Researcher: The target is a TrmB N-terminal domain-containing transcription regulator from Natrialbaceae: MLSETQQRSPTEIDPLPPELESSQGKLVYLFLESTGGATVTDLHRSLGMQKMAILSVLEALSAQGLVERTGTEYAPVAAN

The starting binder is a nanobody: DVQLVESGGGVVQPGGSLRLSCVASGYTFSRTIYGWYRQAPGKEREKVAHIDPTPKTGYADSAKGRFTISRDESKNTVYLQMNSLRPEDTAAYYCRALDLGYIELYWGQGTLVTVSS

Modelled complex:
């Protein structure tokens, strides 16, 4: 029986990198982690962000090493 | 006040089925991504399935064709139907919610699934 939640029940298991200071950066990153990856069109549809804002956020996240692009899809770099 | 409560775990023979439930309070389904994650002893946690607000679903390769995530808005509940269970599916299963409005993650306490003869 699970007597403690210490293994995998914190309110936030994947620590947010300190570079994620904006709400849009946090939102895009967590969406990508939750879904395993998404296109710009997916993010626009799901988050209601303008595509130019999404591209700006994705470029910042990529420059920080937090996401990677494969074709048209962006996904988080594997968490440590 | 946001809470996730899992249920439906238990002991089952190989080839059997279980349905896990995750009852959510304090949320709306229109702004939340739900996921099921699992962790076997001595292993890292892995995503099993997710359902987003559109409602698009996705599965880990180990779950495709055997597991189905779904939701019932009238019961504020997310399900994981697990069929054709194997011993390697033995793990603690956790429900996770990402609230897209508040940009917050919430976890349930977990429910234990044991697949053994």
């Amino acid at each position: 029986m699970l007597s403690e939640t210490q293994q995998r029940s914190p309110t936030e298991i994947d620590p947010l990198p300190p570079e994620l200071e904006s709400s849009q950066g946090k939102l895009v990153y967590l969406f990508l982690e939750s879904t395993g990856g998404a296109t710009v069109t997916d993010l626009h549809r799901s988050l209601g962000m303008q595509k130019m804002a999404i591209l700006s956020v994705l470029e910042a996240l990529s420059a920080q090493g937090l996401v990677e692009r494969t074709g048209t899809e962006y996904a988080p770099v594997a968490a440590n | 006040d946001v809470q996730l409560v899992e249920s439906g775990g238990g002991v089952v023979q190989p080839g059997g089925s279980l349905r896990l439930s995750c009852v959510a309070s304090g949320y709306t389904f229109s702004r939340t991504i739900y996921g099921w994650y699992r962790q076997a002893p001595g292993k890292e946690r892995e995503k099993v399935a997710h359902i987003d607000p559109t409602p698009k679903t996705g599965y880990a390769d180990s779950a495709k064709g055997r597991f189905t995530i779904s939701r019932d808005e009238s019961k504020n509940t997310v399900y994981l139907q697990m069929n054709s269970l194997r011993p390697e599916d033995t793990a603690a299963y956790y429900c996770r919610a990402l609230d897209l409005g508040y940009i917050e993650l919430y976890w349930g306490q977990g429910t234990l699934v044991t697949v053994s003869s």

How does it sit, numbering each chain sequentially rather than by an antibody scheme?

Modeller: These structures and binding effects are model predictions, and experiments might show otherwise. The nanobody's CDR3 loop lays Leu98, Leu100, Ile103 and Leu105 against a helical target surface that includes Leu27, Leu30 and Leu47. Its Arg96 and Lys56 form salt bridges with target Glu33 and Asp42. Binder Ile33 rests on target Phe31 and Ser34, while His50 and framework Lys47 reach target Thr35.

Researcher: The first candidate changes isoleucine 33 to valine and isoleucine 103 to aspartate. Ile103 lies against target Ser23, Lys26 and Leu27. What would you expect for binding?

Modeller: Probably weaker binding, so the start remains our baseline. No reliable pose emerges, but a charge beside target Leu27 may be costly.

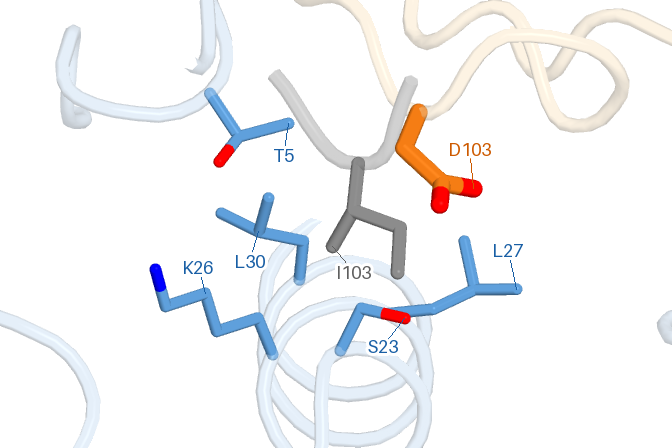
Isoleucine 103 to aspartate near target Lys26 and Leu27, with the old side chain gray, the new one orange and target residues blue. Throughout, dashed lines are the polar contacts of just the one model drawn; a bond that most other predictions lack is treated as absent in the text.

Researcher: Take arginine 96 to tyrosine, isoleucine 103 to tryptophan and tyrosine 106 to glutamine. Arg96 bonds to target Glu33 and Ser34, while Tyr106 has no stable contact. Stronger or weaker?

Modeller: Much weaker in the prediction, with no dependable pose. Removing a salt bridge and adding a bulky ring could both contribute.

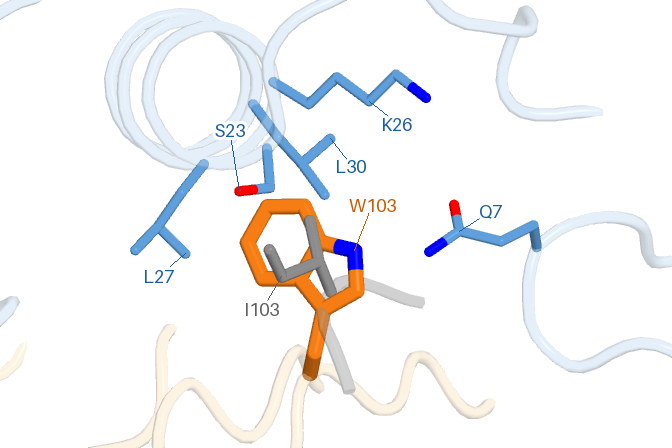
Isoleucine 103 to tryptophan near target Ser23, Lys26 and Leu27.

Researcher: At two of those positions, does changing isoleucine 103 to leucine and tyrosine 106 to glycine reduce the hold?

Modeller: Yes, the predicted hold is reduced and the pose is uncertain. Leucine branches differently and glycine loosens the backbone, so either could matter.

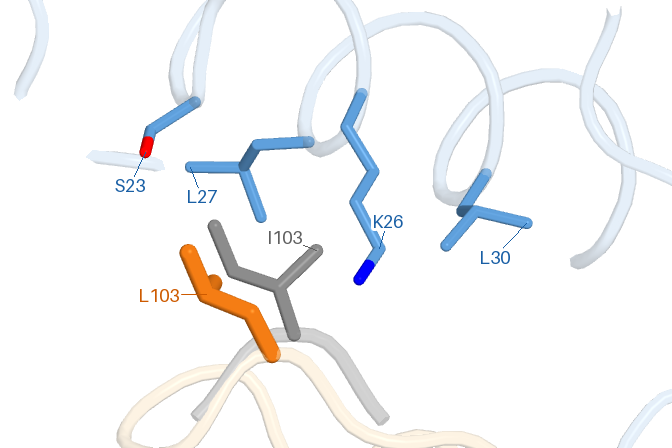
Isoleucine 103 to leucine, overlaid on the earlier pose, near target Lys26 and Leu27.

Researcher: Say we change serine 30 to glycine in CDR1, where the serine makes no lasting target contact. Gain, loss or no real change?

Modeller: A predicted gain, making this the baseline. Gly30 makes no lasting contact either, the pose shifts, and binder Lys56 loses its bridge to target Asp42. The contacts don't explain the gain.

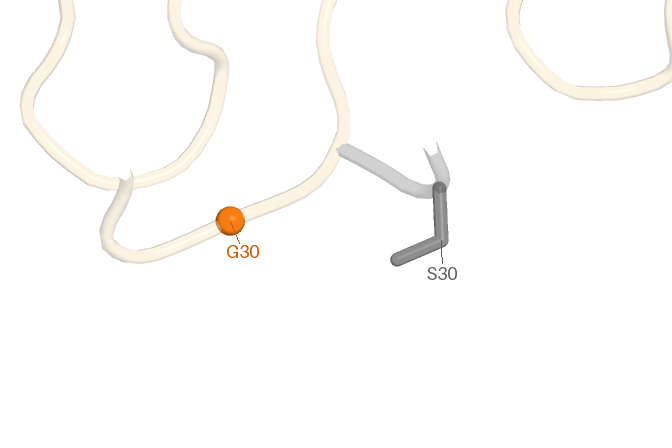
Serine 30 to glycine, with the old binder overlaid on the new pose and no target residue close enough to draw.

Researcher: What do you expect from isoleucine 33 to valine, by target Phe31 and Ser34, with isoleucine 103 to valine, by target Ser23, Lys26 and Leu27?

Modeller: Probably stronger binding, and both carry forward. In a shifted pose, Val33 keeps target Phe31, while Val103 keeps target Lys26 and Leu27 and a backbone hydrogen bond to that lysine. Smaller branched side chains may seat more easily, though neither gets separate credit.

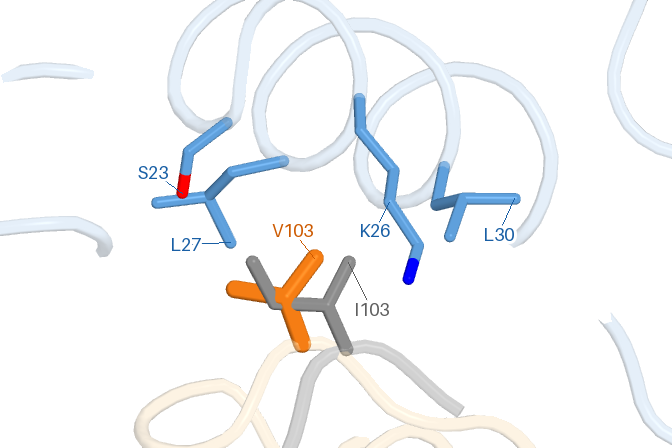
Isoleucine 103 to valine near target Ser23, Lys26 and Leu27.

Researcher: Consider arginine 31 to glutamate, leucine 98 to isoleucine and leucine 105 to tyrosine. Arg31 grazes target Arg45 and Ser46, and both leucines rest on target Leu30. Stronger or weaker?

Modeller: Predicted to be far weaker, without a trustworthy pose. Reshaping both partners of target Leu30 may spoil the fit, though the charge reversal could also matter.

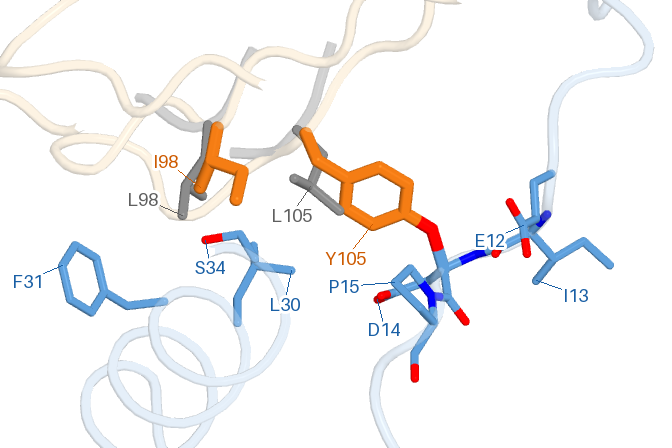
Leucine 105 to tyrosine and leucine 98 to isoleucine near target Leu30, Phe31 and Ser34.

Researcher: Does changing arginine 96 to lysine, at target Glu33 and Ser34, and valine 103 to lysine, at target Lys26 and Leu27, loosen the hold?

Modeller: Yes, the modelled hold drops sharply. Both lysines keep the old contacts in a shifted pose, and binder Glu104 even gains a bridge to target Lys26, so contacts alone don't explain it. Lys103 may repel that target lysine, or Lys96 may bond less well than arginine.

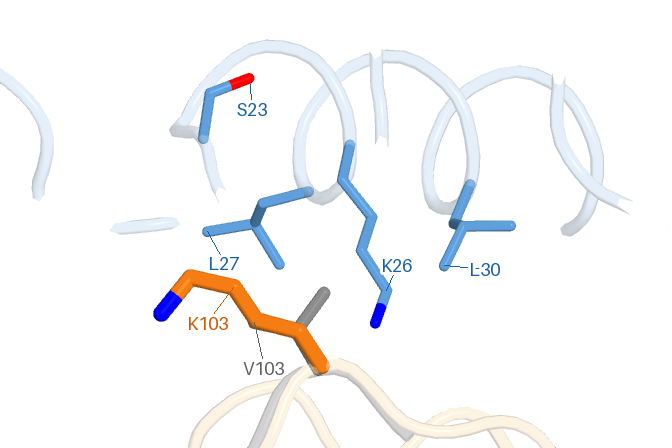
Valine 103 to lysine near target Lys26 and Leu27.

Researcher: Suppose we change threonine 54 to isoleucine in CDR2, where it just brushes target Ser46. Gain, loss or neither?

Modeller: No real change is predicted, and the baseline stays. Ile54 only skims target Arg45 and Ser46, probably burying too little surface to matter. Binder Glu104 again pairs with target Lys26.

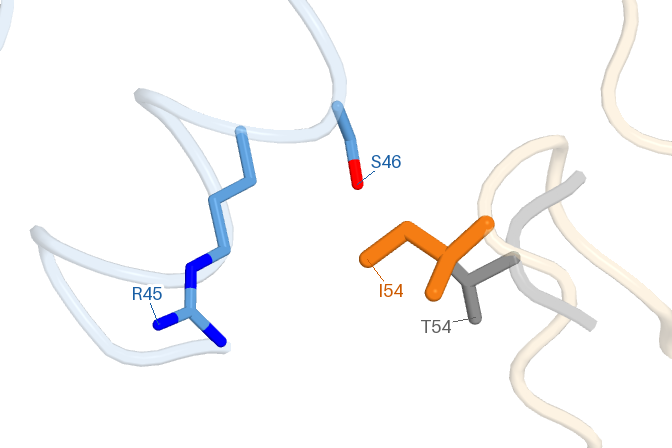
Threonine 54 to isoleucine near target Arg45 and Ser46.

Researcher: What would arginine 31 to isoleucine and leucine 100 to lysine do? Arg31 is at the fringe by target Arg45 and Ser46, and Leu100 now meets target Leu27, Phe31 and Leu47.

Modeller: Probably strengthen binding, and this becomes the baseline. Ile31 has no steady partner, while Lys100 still lies on both target leucines, presumably through its hydrocarbon stem. The pose shifts, bringing binder Thr32 onto target Phe31 and Leu47, and binder Asp52 onto that phenylalanine. This extra packing may explain the gain.

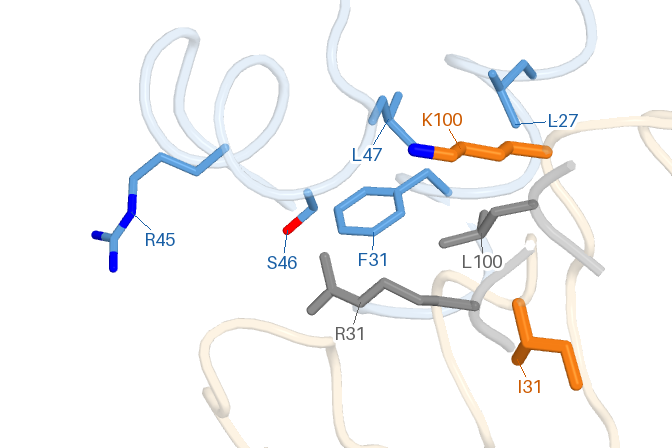
Leucine 100 to lysine and arginine 31 to isoleucine near target Leu27, Phe31, Arg45 and Leu47.

Researcher: Now take aspartate 52 to threonine, proline 53 to asparagine and threonine 54 to isoleucine. Asp52 touches target Phe31, Pro53 sits on target Ser46, and Thr54 grazes target Arg45 and Ser46. Stronger or weaker?

Modeller: Stronger, by prediction, and all three join the baseline. Thr52 meets target Phe31 without a charge. Asn53 hydrogen-bonds to the side chain and backbone of target Ser46, which proline cannot do, and Ile54 settles against target Arg45 and Ser46. Since Ile54 alone did little, it probably depends on the surrounding changes if it helps.

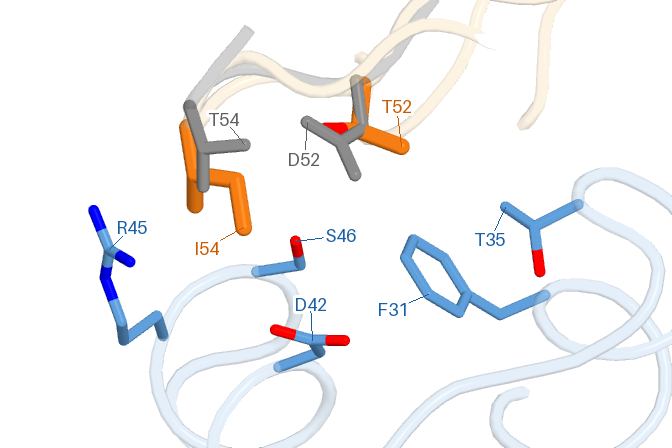
Threonine 54 to isoleucine and aspartate 52 to threonine near target Phe31, Arg45 and Ser46.

Researcher: Val103 and Glu104 both engage target Lys26. Does changing valine 103 to leucine and glutamate 104 to glutamine weaken the grip?

Modeller: Yes, the computed grip weakens. Leu103 touches target Ser23 and Leu27 but loses the backbone hydrogen bond, and neutral Gln104 gives up the salt bridge. Releasing target Lys26 is the likely cost.

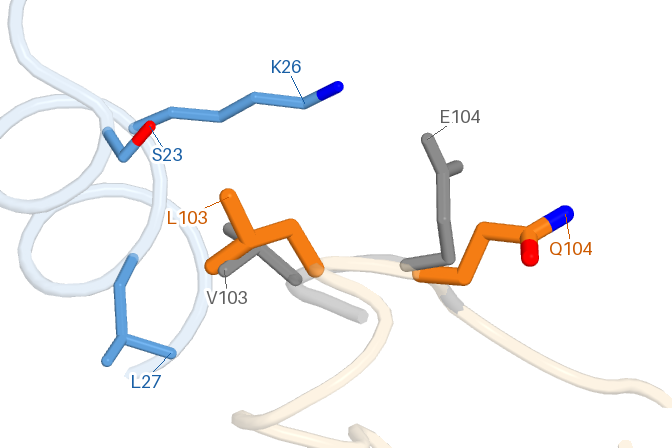
Valine 103 to leucine and glutamate 104 to glutamine near target Ser23, Lys26 and Leu27.

Researcher: Say we make arginine 96 to tyrosine alone, at target Glu33 and Ser34. Gain, loss or no change?

Modeller: A predicted loss. Tyr96 leans on target Ser34 and bonds to its backbone, but cannot form the bridge to target Glu33. Binder Lys47 also loses its bond to that serine, and Leu98 leaves target Leu27. Arginine's charge and reach appear valuable.

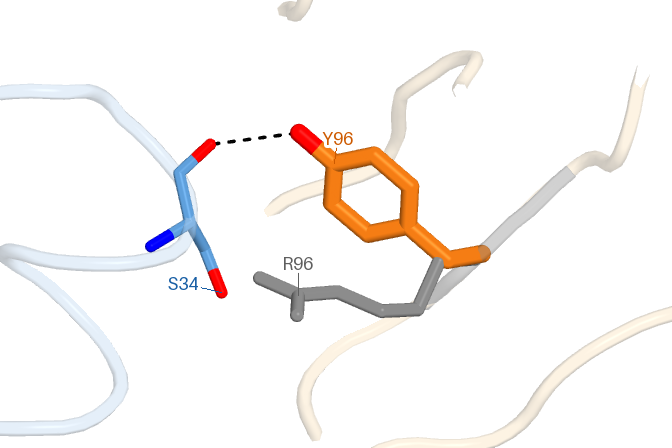
Arginine 96 to tyrosine near target Ser34, with the old binder overlaid on the new pose.

Researcher: What do you expect from threonine 52 to alanine, isoleucine 54 to leucine and leucine 98 to phenylalanine? Thr52 meets target Phe31, Ile54 target Arg45 and Ser46, and Leu98 target Leu27, Leu30 and Phe31.

Modeller: Probably much weaker binding. Ala52 leaves target Phe31, Leu54 reaches target Asp42, and Phe98 keeps the old partners. The pose shifts, pulling binder Thr32 off target Leu47 and Lys100 off target Leu27. The ring may crowd this patch while alanine underfills it.

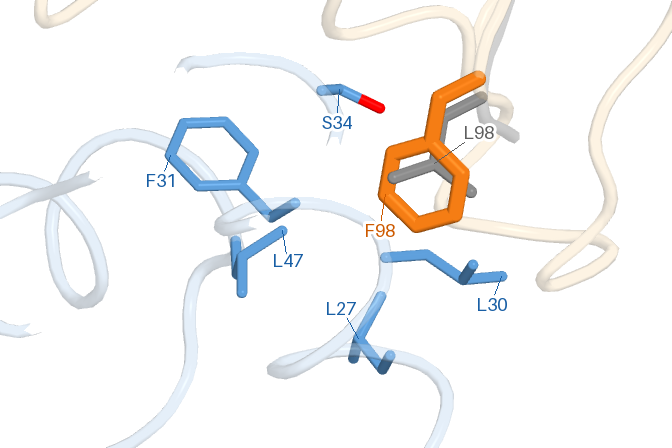
Leucine 98 to phenylalanine near target Leu27, Leu30 and Phe31.

Researcher: Pair valine 33 to alanine with arginine 96 to tyrosine. In this baseline, Val33 rests on target Phe31 and Ser34. Stronger or weaker?

Modeller: Far weaker in the model. Tyr96 behaves as before, Ala33 hardly reaches either target residue, and binder Leu105 leaves target Leu30. The drop exceeds that from Tyr96 alone, suggesting valine's bulk is needed.

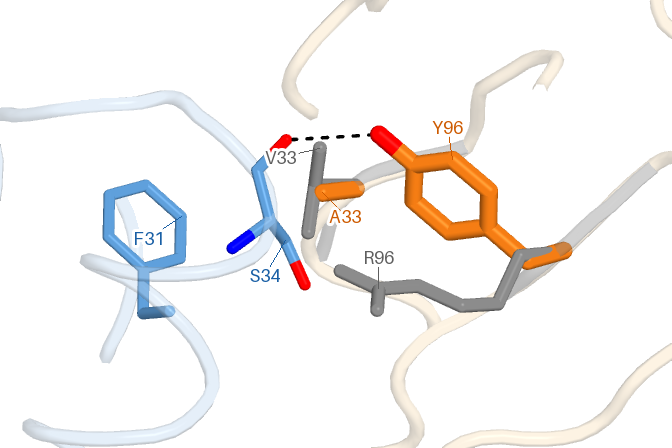
Arginine 96 to tyrosine and valine 33 to alanine near target Phe31 and Ser34, with the old binder overlaid on the new pose.

Researcher: Does changing threonine 32 to valine, on target Phe31 and Leu47, and valine 103 to isoleucine, on target Lys26 and Leu27, reduce the hold?

Modeller: No, the predicted hold is about the same, so the baseline stays. Both keep those contacts and Ile103 adds target Ser23, although binder Glu104 loses its salt bridge. All these side chains branch at the beta carbon, which may preserve the fit.

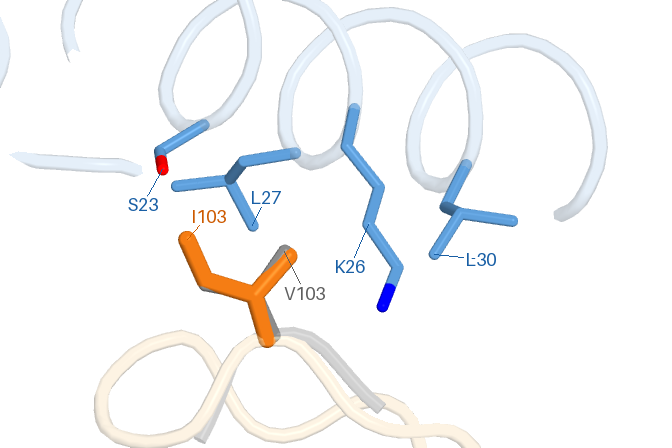
Valine 103 to isoleucine near target Ser23, Lys26 and Leu27.

Researcher: Suppose we change asparagine 53 to histidine, where it bonds to target Ser46, and valine 103 to alanine, beside target Lys26 and Leu27. Gain, loss or neither?

Modeller: A computed loss. Ala103 keeps its contacts, but His53 touches target Ser46 without hydrogen bonding, though binder Thr32 picks up a bond to that backbone. Losing asparagine's bonds or valine's bulk could be responsible.

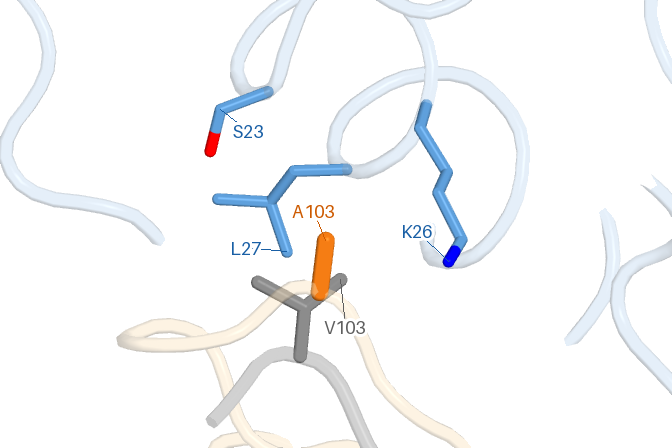
Valine 103 to alanine near target Ser23, Lys26 and Leu27.

Researcher: What would threonine 32 to leucine, asparagine 53 to glycine and arginine 96 to asparagine do? Their target partners are Phe31 and Leu47, then Ser46, then Glu33 and Ser34.

Modeller: Probably weaken binding greatly. The pose shifts, Leu32 moves to target Leu27, and neither Gly53 nor Asn96 stays in contact. Giving up several anchors together is the likely reason.

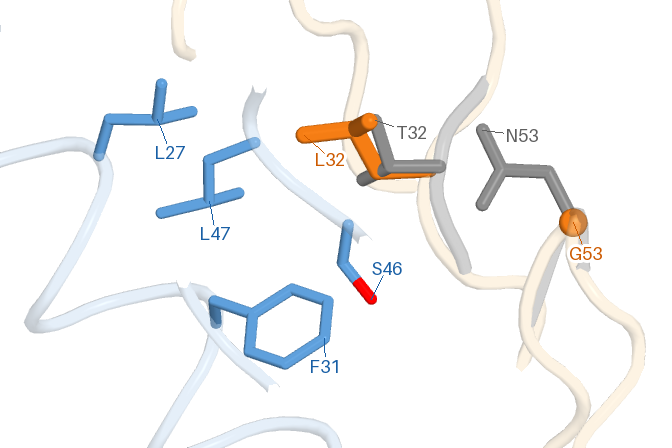
Threonine 32 to leucine and asparagine 53 to glycine near target Leu27, Phe31, Ser46 and Leu47, with the old binder overlaid on the new pose.

Researcher: Which design is best overall?

Modeller: The standing baseline, with Gly30, Ile31, Val33, Thr52, Asn53, Ile54, Lys100 and Val103. Its interface is confidently modelled, and its predicted binding is far better than the start's: DVQLVESGGGVVQPGGSLRLSCVASGYTFGITVYGWYRQAPGKEREKVAHITNIPKTGYADSAKGRFTISRDESKNTVYLQMNSLRPEDTAAYYCRALDKGYVELYWGQGTLVTVSS

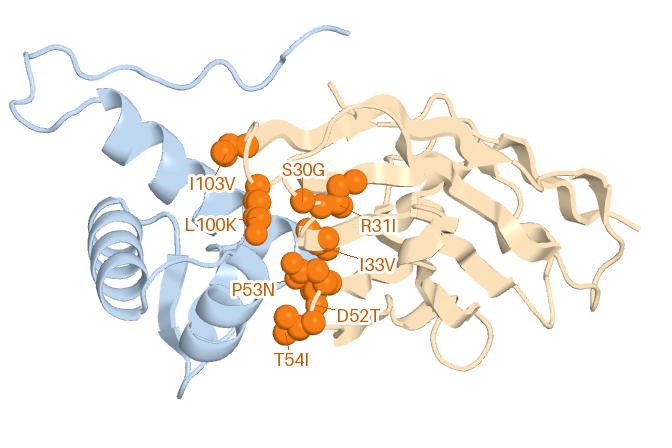
The final complex, with the target pale blue, the binder pale orange and side chains that differ from the start as orange spheres.

Researcher: What does this target want from a binder?

Modeller: The predictions favor modest, close-fitting side chains over target Leu27, Leu30, Phe31 and Leu47. The binder supplies threonine or valine at 32, valine at 33, threonine at 52, leucines at 98 and 105, lysine's stem at 100, and valine or isoleucine at 103.

Around that patch, they favor polar partners: Arg96 for target Glu33 and Ser34, Asn53 for target Ser46, and Glu104 with the backbone of 103 for target Lys26. Binder Lys47, His50, Ile54 and Lys56 complete the rim at target Ser34, Thr35, Arg45 and Asp42.

They argue against replacing Arg96 or shrinking Val33 to alanine. More tentatively, since these mutations came in groups, they disfavor losing Asn53, reshaping the leucines at 98 and 105, or putting a charge, a large ring, leucine or alanine at 103.